Side-chain replacements in a nanobody against a DksA C4-type domain protein

The starting design was a 126-residue nanobody (VHH) that had no reliably predicted position on its target, a DksA C4-type domain-containing protein from Comamonas aquatica. All structures and binding effects described here were computed, and none was measured in an experiment.

Target sequence: MSAPLHPLLEDVQLECRNGWYNIVRVLCEQLQDQADRFGAPEPKVLEVKEKYGTLHFYANQCSQTQYALIELAEELSAHTCEVCGKAATLRRFGWLQTLCEEHAEDAGTC

Starting nanobody: QVQLVESGGGLVQPGGSLRLSCAASGSFVIVLDAGWYRQAPGKQRELVAHITSLGETGYADSVKGRFTISRDNAKNTVYLQMNSLKPEDTAVYYCNEEVRIIGRGGGGVESSYDSWGQGTQVTVSS

Predicted structure:
Amino acid sequence: MSAPLHPLLEDVQLECRNGWYNIVRVLCEQLQDQADRFGAPEPKVLEVKEKYGTLHFYANQCSQTQYALIELAEELSAHTCEVCGKAATLRRFGWLQTLCEEHAEDAGTC
Amino acid sequence: QVQLVESGGGLVQPGGSLRLSCAASGSFVIVLDAGWYRQAPGKQRELVAHITSLGETGYADSVKGRFTISRDNAKNTVYLQMNSLKPEDTAVYYCNEEVRIIGRGGGGVESSYDSWGQGTQVTVSS
């Protein structure tokens, strides 16, 4: 079993595709930095998943700055291919997915 | 914890209309993304429609053109307008809302989670 992307995710299953793993890792690093250097709480991460084509990162005990970082990460996922991490747009194939042009062509063959 | 109050279900004839509402109660509650799901007896729960915090919408193929999801952020309420109802639409309809609770005294986010309604029955029969 591989280690989690960040210690904040120790007890959390990532229910999203790999294309957003860098967003999630960097987000967790920044959340931890706020706790380490700026007196923010250490957030309790409850769930990390794709929903409606974007990243959803649920955590308790977030400062206003930590919440803003979460919102930024969620918004970035709307522009990041959930498969590969390249630039992407929200697309509709049954349900919403954020896919680059290459992966949108694969999804559209259904 | 946030309570979701669902309303608007009932019995209706084929071709009829119903409007479901899902209101989040409580102080300092922000509703972000939301959706309506349904579950018929013996079937798995399925997503019917969703609306993001920015107003983007999506629909299951079986309801496109007949159902419209909308929101009123001032009332923390999400609606599902269901037109041209068919017997196949009979199910218990559940709302799901992503909620964030703002800490009292102007602090950060106290909690963040998905909240589910208890369900409202929609029955379409002649």

Residues are numbered sequentially along each chain, without an antibody numbering scheme. Each variant was built on and compared with the best design so far, called the template. Replacements were always in the nanobody.

1. Gly35Leu in CDR1, with Gly107His and Tyr113Leu in CDR3, gave a poorer predicted binder than the starting design. Neither molecule settled into a dependable pose, so contacts could not explain the difference. The starting design remained the template.

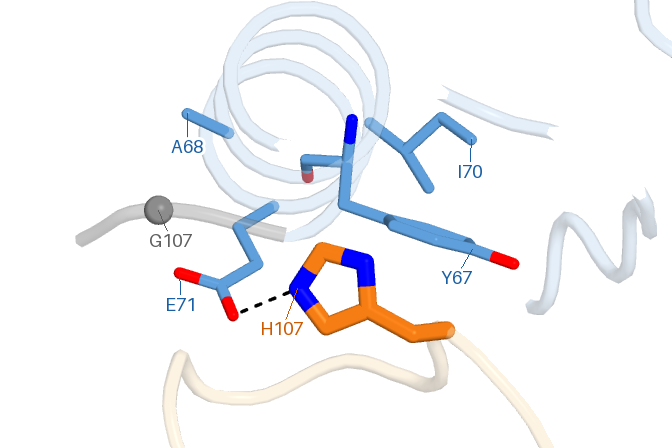
Gly107His near target Tyr67, Ala68, Ile70 and Glu71, with the earlier binder laid onto the new pose; in close-ups, old side chains are gray, new ones orange and target residues blue. In every panel, a dashed line is a polar contact in that particular model; the discussion ignores those that don't recur across predictions.

2. The variant with Ala34Val and Gly35Leu underperformed in silico and was discarded. Both replacements added hydrophobic bulk to CDR1, but the placement on the target stayed uncertain and offered no structural explanation.

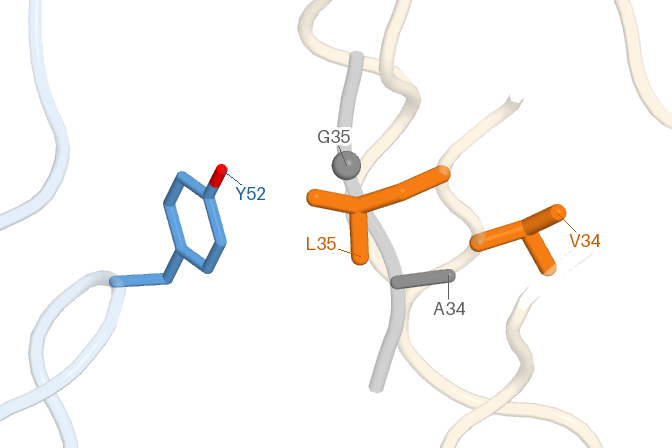
Gly35Leu and Ala34Val with target Tyr52.

3. Leu32Lys, alone in CDR1, was predicted to bind more tightly. A well-defined pose appeared, in which Lys32 formed a salt bridge with Glu71 on a target helix. Leucine cannot pair with a carboxylate, so the new charge probably helped to locate the nanobody. This variant became the template.

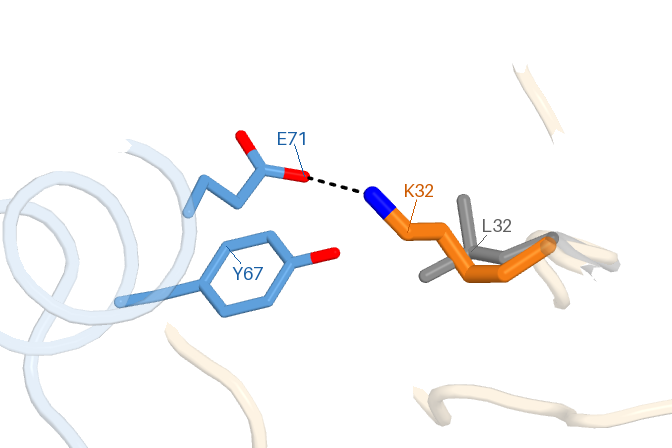
Leu32Lys with target Tyr67 and Glu71.

4. Glu98Ile in CDR3 made a far poorer predicted binder. Glu98 had hydrogen-bonded to target His56 and packed against target Tyr58, although it lay near the like charge of target Glu74. With isoleucine, the pose became unreliable. The polar contact apparently mattered more than any relief from repulsion, and Glu98 stayed.

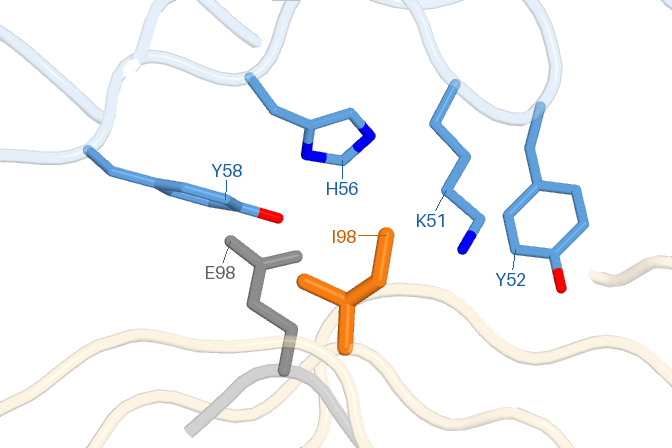
Glu98Ile with target Lys51, Tyr52, His56 and Tyr58.

5. Arg100Val and Asp114Glu, both in CDR3, left predicted binding about the same. Val100 still lay against target Tyr67 but lacked arginine's hydrogen bond to it and its salt bridge with target Glu74, which paired with the nanobody's Lys32 instead. Glu114 preserved aspartate's salt bridges to target Lys49 and Lys51. Losses and gains may have balanced, and the template was unchanged.

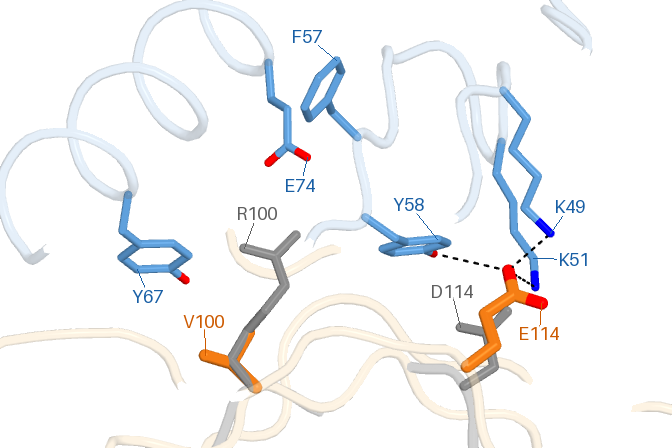
Asp114Glu and Arg100Val with target Lys49, Lys51, Tyr58, Tyr67 and Glu74.

6. With Asn96Trp at the base of CDR3, the nanobody was predicted to bind much more weakly. Asn96 had hydrogen-bonded to target Lys51, and the variant had no trustworthy pose. A bulky indole probably suited this polar spot badly, so the asparagine was retained.

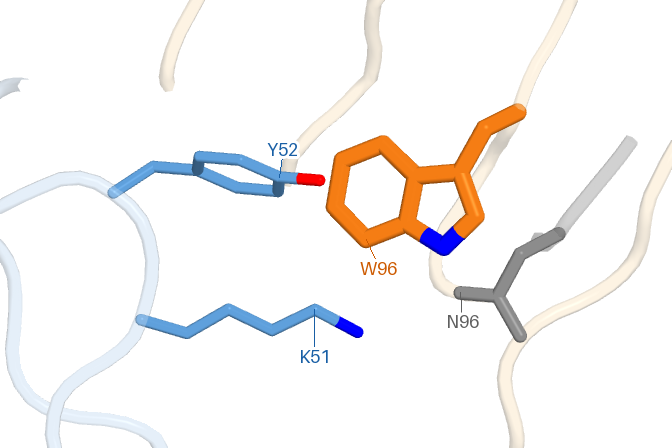
Asn96Trp with target Lys51 and Tyr52.

7. The CDR3 combination of Glu98Asp, Ser112Tyr and Asp114Glu outperformed the template in silico by a wide margin. Ser112 had touched target Tyr58 and made a backbone hydrogen bond to target Asn60. Tyr112 instead packed between a target strand (Phe57, Tyr58) and helix (Tyr67, Ile70, Glu74), hydrogen-bonded to Glu74 and paired its backbone with target Ala59. The shorter Asp98 kept the bond to target His56 and added one to Tyr58 and a salt bridge with Lys51, while Glu114 maintained the salt bridges to Lys49 and Lys51. Elsewhere, the nanobody's Arg100 lost its pairing with target Glu74, and its Glu110 gained a backbone bond to target Cys62. This variant could not apportion the credit, and all three replacements were carried forward.

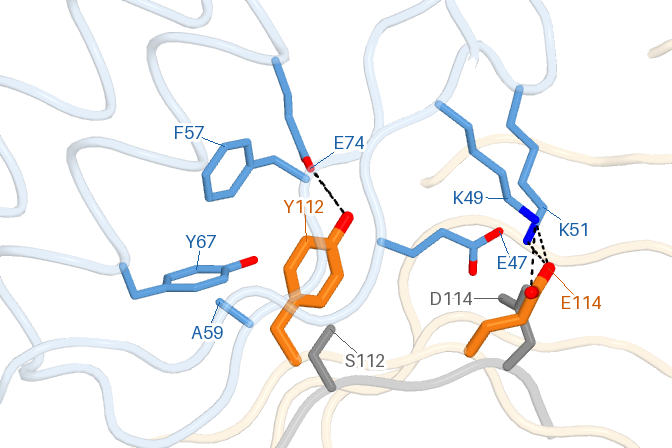
Ser112Tyr and Asp114Glu with target Lys49, Lys51, Phe57, Ala59, Tyr67 and Glu74.

8. Glu110Leu and Tyr113Pro in CDR3 underperformed badly in silico and were dropped. Glu110 had made backbone hydrogen bonds with target Gln61 and Cys62, whereas Tyr113 had only grazed the target. The variant could not be placed with confidence. Proline may have distorted the backbone next to Tyr112, but the two effects were not separated.

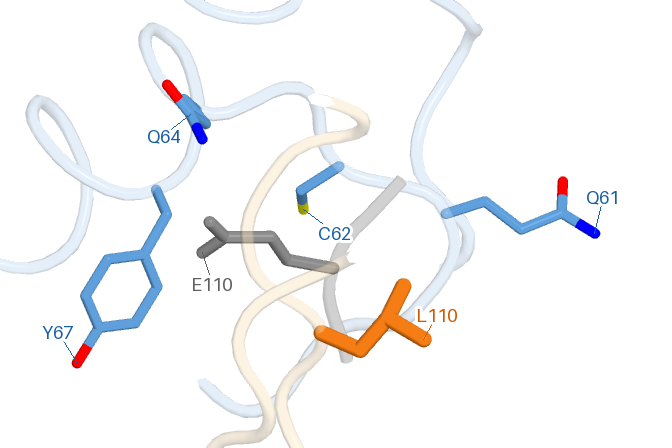
Glu110Leu with target Gln61, Cys62, Gln64 and Tyr67, the variant laid onto the earlier design's pose.

9. Gly35Ser in CDR1, Gly58Ser in CDR2 and Gly108Lys in CDR3 were together predicted to bind more weakly. Ser35 gained a hydrogen bond and packing with target Tyr52, while positions 58 and 108 stayed at the fringe. However, the nanobody's Asp33 lost its contacts with target Tyr52 and His56, and its His50 came away from target Trp95. The new contact may have cost neighboring ones, and the glycines were kept.

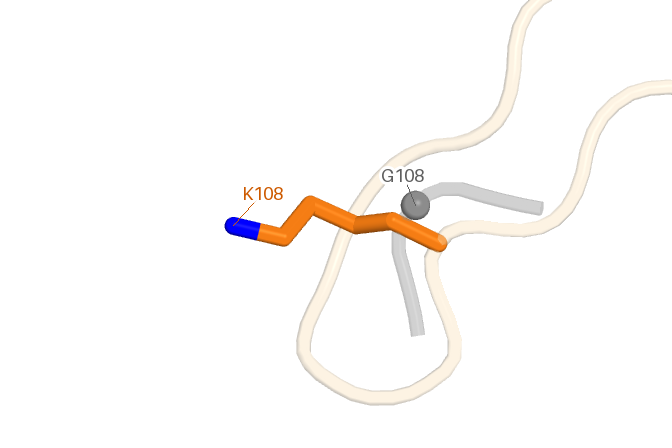
Gly108Lys, with no target residue near enough to be drawn.

10. Lys32Asp in CDR1 with Tyr113Val in CDR3 produced a much poorer predicted binder, which was set aside. Lys32 had bonded to target Tyr67 and Glu71, and Tyr113 had made little contact. No dependable pose remained. Placing an acid opposite Glu71 was the likelier cause, although the valine may have contributed.

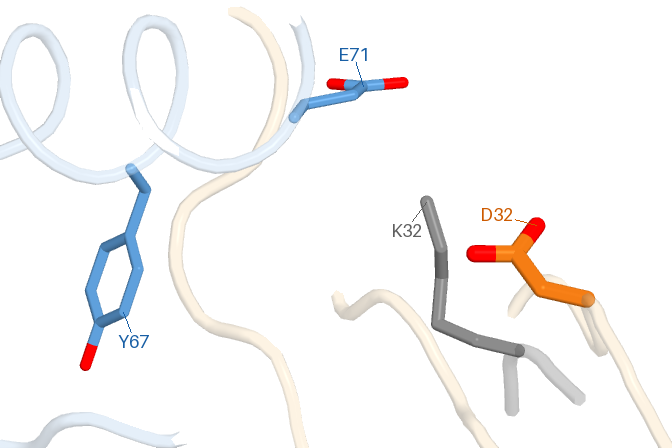
Lys32Asp with target Tyr67 and Glu71.

11. Arg100Val and Glu110Ile in CDR3 yielded a better predicted binder. Ile110 kept the backbone bonds to target Gln61 and Cys62 and extended the packing from Gln64 to Cys62 and Tyr67. Val100 rested against target Tyr67, which was all that arginine still did in this template, and the nanobody's Ser111 gained packing on target Asn60. Nonpolar side chains plausibly suited the surroundings of the Tyr67 ring, though neither replacement was tested alone. Both entered the template.

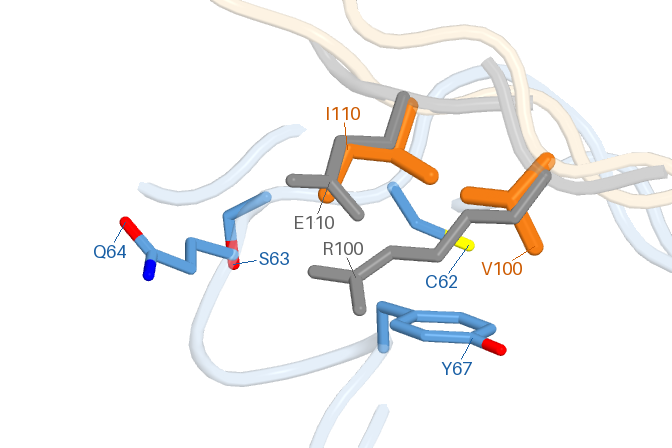
Glu110Ile and Arg100Val with target Cys62, Ser63, Gln64 and Tyr67.

12. A variant carrying Asn96Ile, Ile110Ser and Glu114Trp in CDR3 was predicted to bind far more weakly and was not kept. It removed the side chains that bonded to target Lys51 from position 96, packed on target Tyr67 from 110 and paired with target Lys49 and Lys51 from 114. The pose became uncertain, and any of these losses could have been responsible.

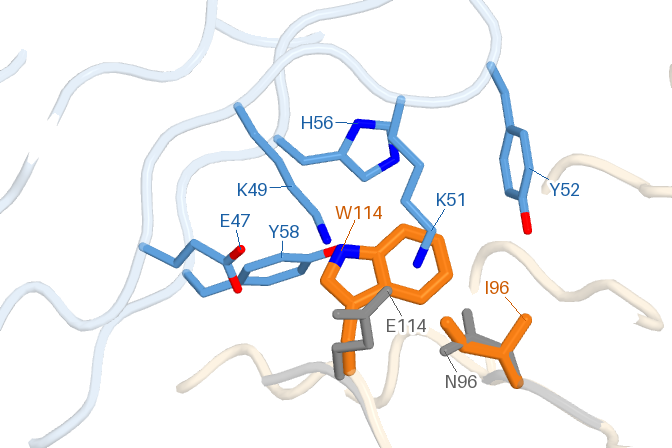
Glu114Trp and Asn96Ile with target Glu47, Lys49, Lys51, Tyr52 and Tyr58, the variant laid onto the earlier design's pose.

13. Tyr59Val in CDR2, joined by Ile110Lys and Tyr112Gly in CDR3, strongly underperformed in silico. Gly112 held the backbone bond to target Ala59 but lost all of tyrosine's packing and its bond to target Glu74. Lys110 retained only the Cys62 backbone bond and the Tyr67 packing. Val59 gained a backbone bond to target Arg92, where tyrosine had merely brushed the surface, but this apparently could not compensate. The template stood.

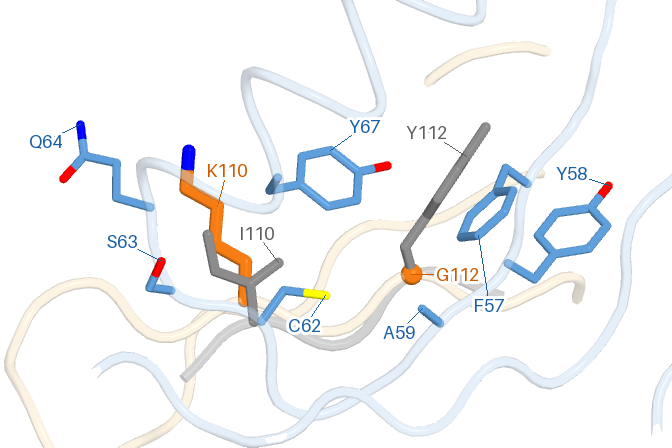
Tyr112Gly and Ile110Lys with target Phe57, Tyr58, Ala59, Cys62, Gln64 and Tyr67.

14. Ile102Arg and Arg104Ser in CDR3 made no appreciable difference to predicted binding. Neither position had a persistent target contact before or after, which probably explained the tolerance. Neither replacement was adopted.

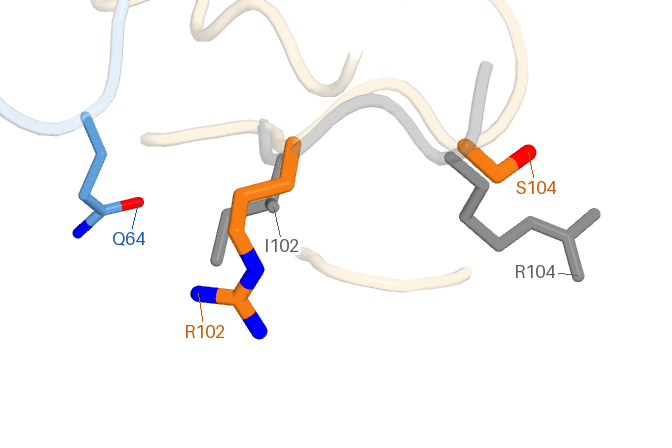
Ile102Arg and Arg104Ser with target Gln64.

15. On its own, Ile110Pro in CDR3 was predicted to bind much more weakly. Ile110 had paired its backbone with target Gln61 and Cys62, and with proline no reliable pose was found. Proline lacks an amide hydrogen and restricts backbone shape, so it probably disrupted that pairing. Isoleucine stayed.

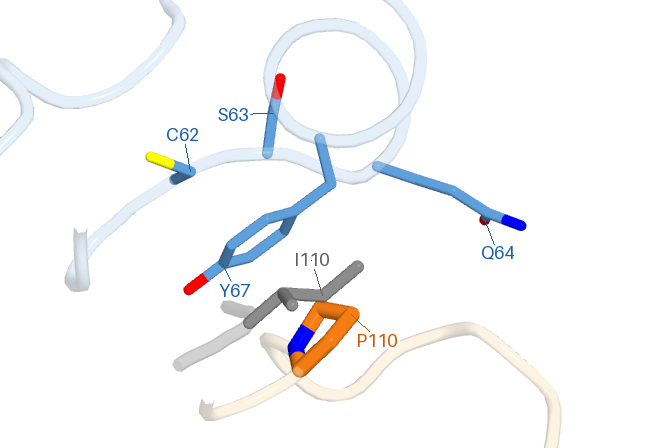
Ile110Pro with target Cys62, Ser63, Gln64 and Tyr67.

16. Ser111Asn, Tyr112Thr and Tyr113Phe in CDR3 added up to a far poorer predicted binder and were discarded. Asn111 lost serine's hydrogen bond and packing with target Asn60. Thr112 bonded to the backbone of target Ala59 but, of tyrosine's packing partners, reached only Tyr67. Position 113 remained peripheral, so the losses at 111 and 112 were the likelier causes.

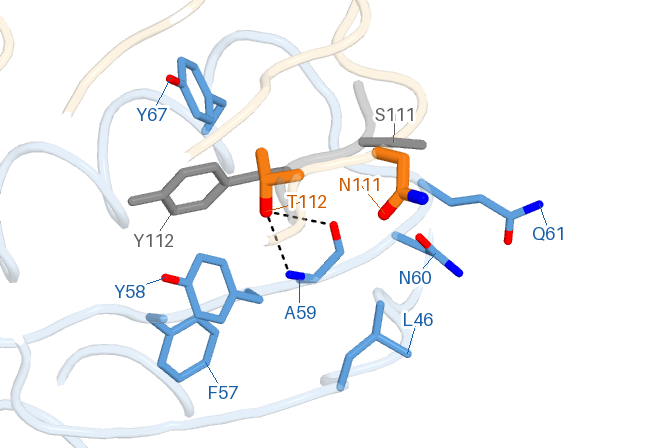
Tyr112Thr and Ser111Asn with target Phe57, Tyr58, Ala59, Asn60 and Tyr67.

17. With Val99Ile and Ile102Arg in CDR3, the variant performed about as well as the template in silico. Neither the old nor the new side chains engaged the target consistently, and the template was retained.

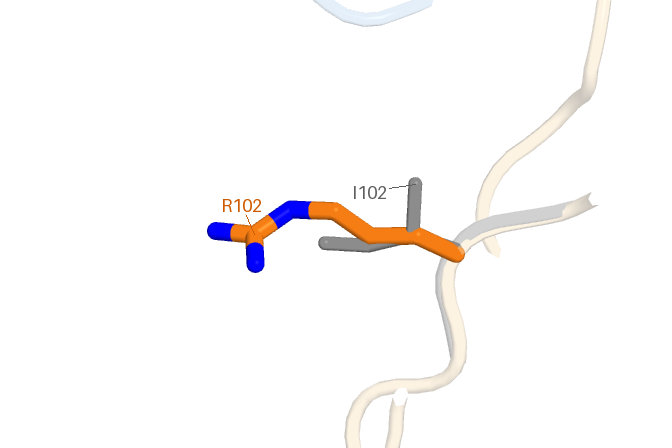
Ile102Arg, with no target residue close enough to be drawn.

18. Tyr112Ser, a return to the original CDR3 residue, was a far poorer predicted binder and was not adopted. Serine kept the backbone bond to target Ala59 but lost the packing against Phe57, Tyr58, Tyr67, Ile70 and Glu74, as well as the hydrogen bond to Glu74. This single replacement isolated the tyrosine side chain as a major contributor in this template.

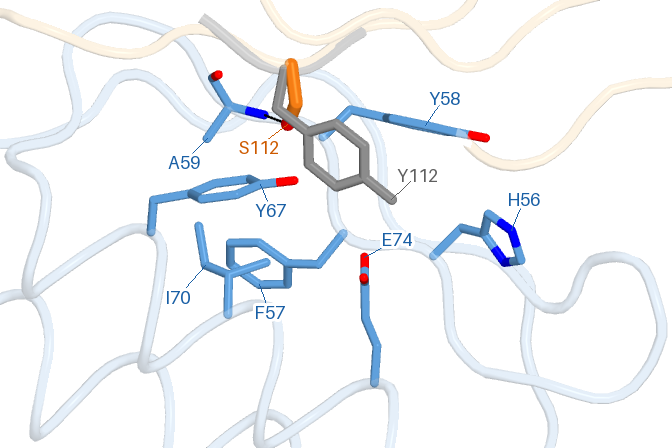
Tyr112Ser with target Phe57, Tyr58, Ala59, Tyr67, Ile70 and Glu74.

The best design overall was variant 11, which carried Leu32Lys, Glu98Asp, Arg100Val, Glu110Ile, Ser112Tyr and Asp114Glu. It was predicted to bind far more tightly than the starting design, with a confidently modelled interface.

Final nanobody: QVQLVESGGGLVQPGGSLRLSCAASGSFVIVKDAGWYRQAPGKQRELVAHITSLGETGYADSVKGRFTISRDNAKNTVYLQMNSLKPEDTAVYYCNEDVVIIGRGGGGVISYYESWGQGTQVTVSS

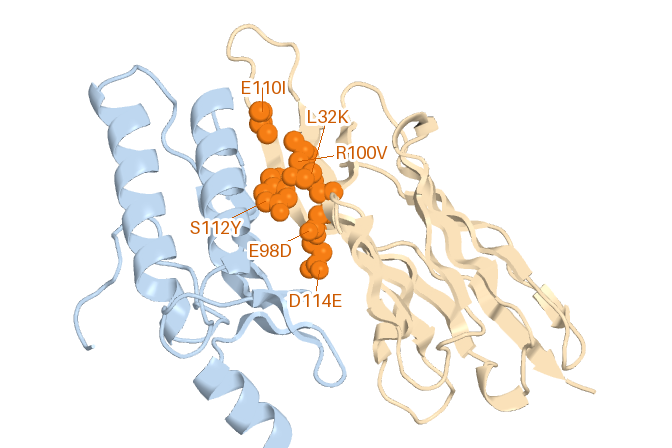
The whole final complex, with the target pale blue, the nanobody pale orange and side chains that differ from the start as orange spheres.

The predictions favored a CDR3 whose backbone paired with target Ala59, Gln61 and Cys62, anchored by a tyrosine at 112 between the strand and the helix. Around it, they favored serine at 111 against target Asn60 and the nonpolar pair Ile110 and Val100 against target Tyr67. Charges were best matched locally: lysine at 32 faced the helix's Glu71, while acids at 98 and 114 and asparagine at 96 met the strand's Lys51, with Glu114 also reaching Lys49. The nanobody's Asp33, Tyr37, Leu47, His50 and Ala60 covered the patch around target Tyr52 and Trp95, though they were never varied.

The predictions argued against small residues at 112, proline at 110 and hydrophobic replacements at 96 or 98. From combined variants only, they also cautioned against an acid at 32, tryptophan at 114, proline at 113 and a larger residue at 35. Positions 99, 102 and 104 tolerated the replacements tried but offered no predicted gain.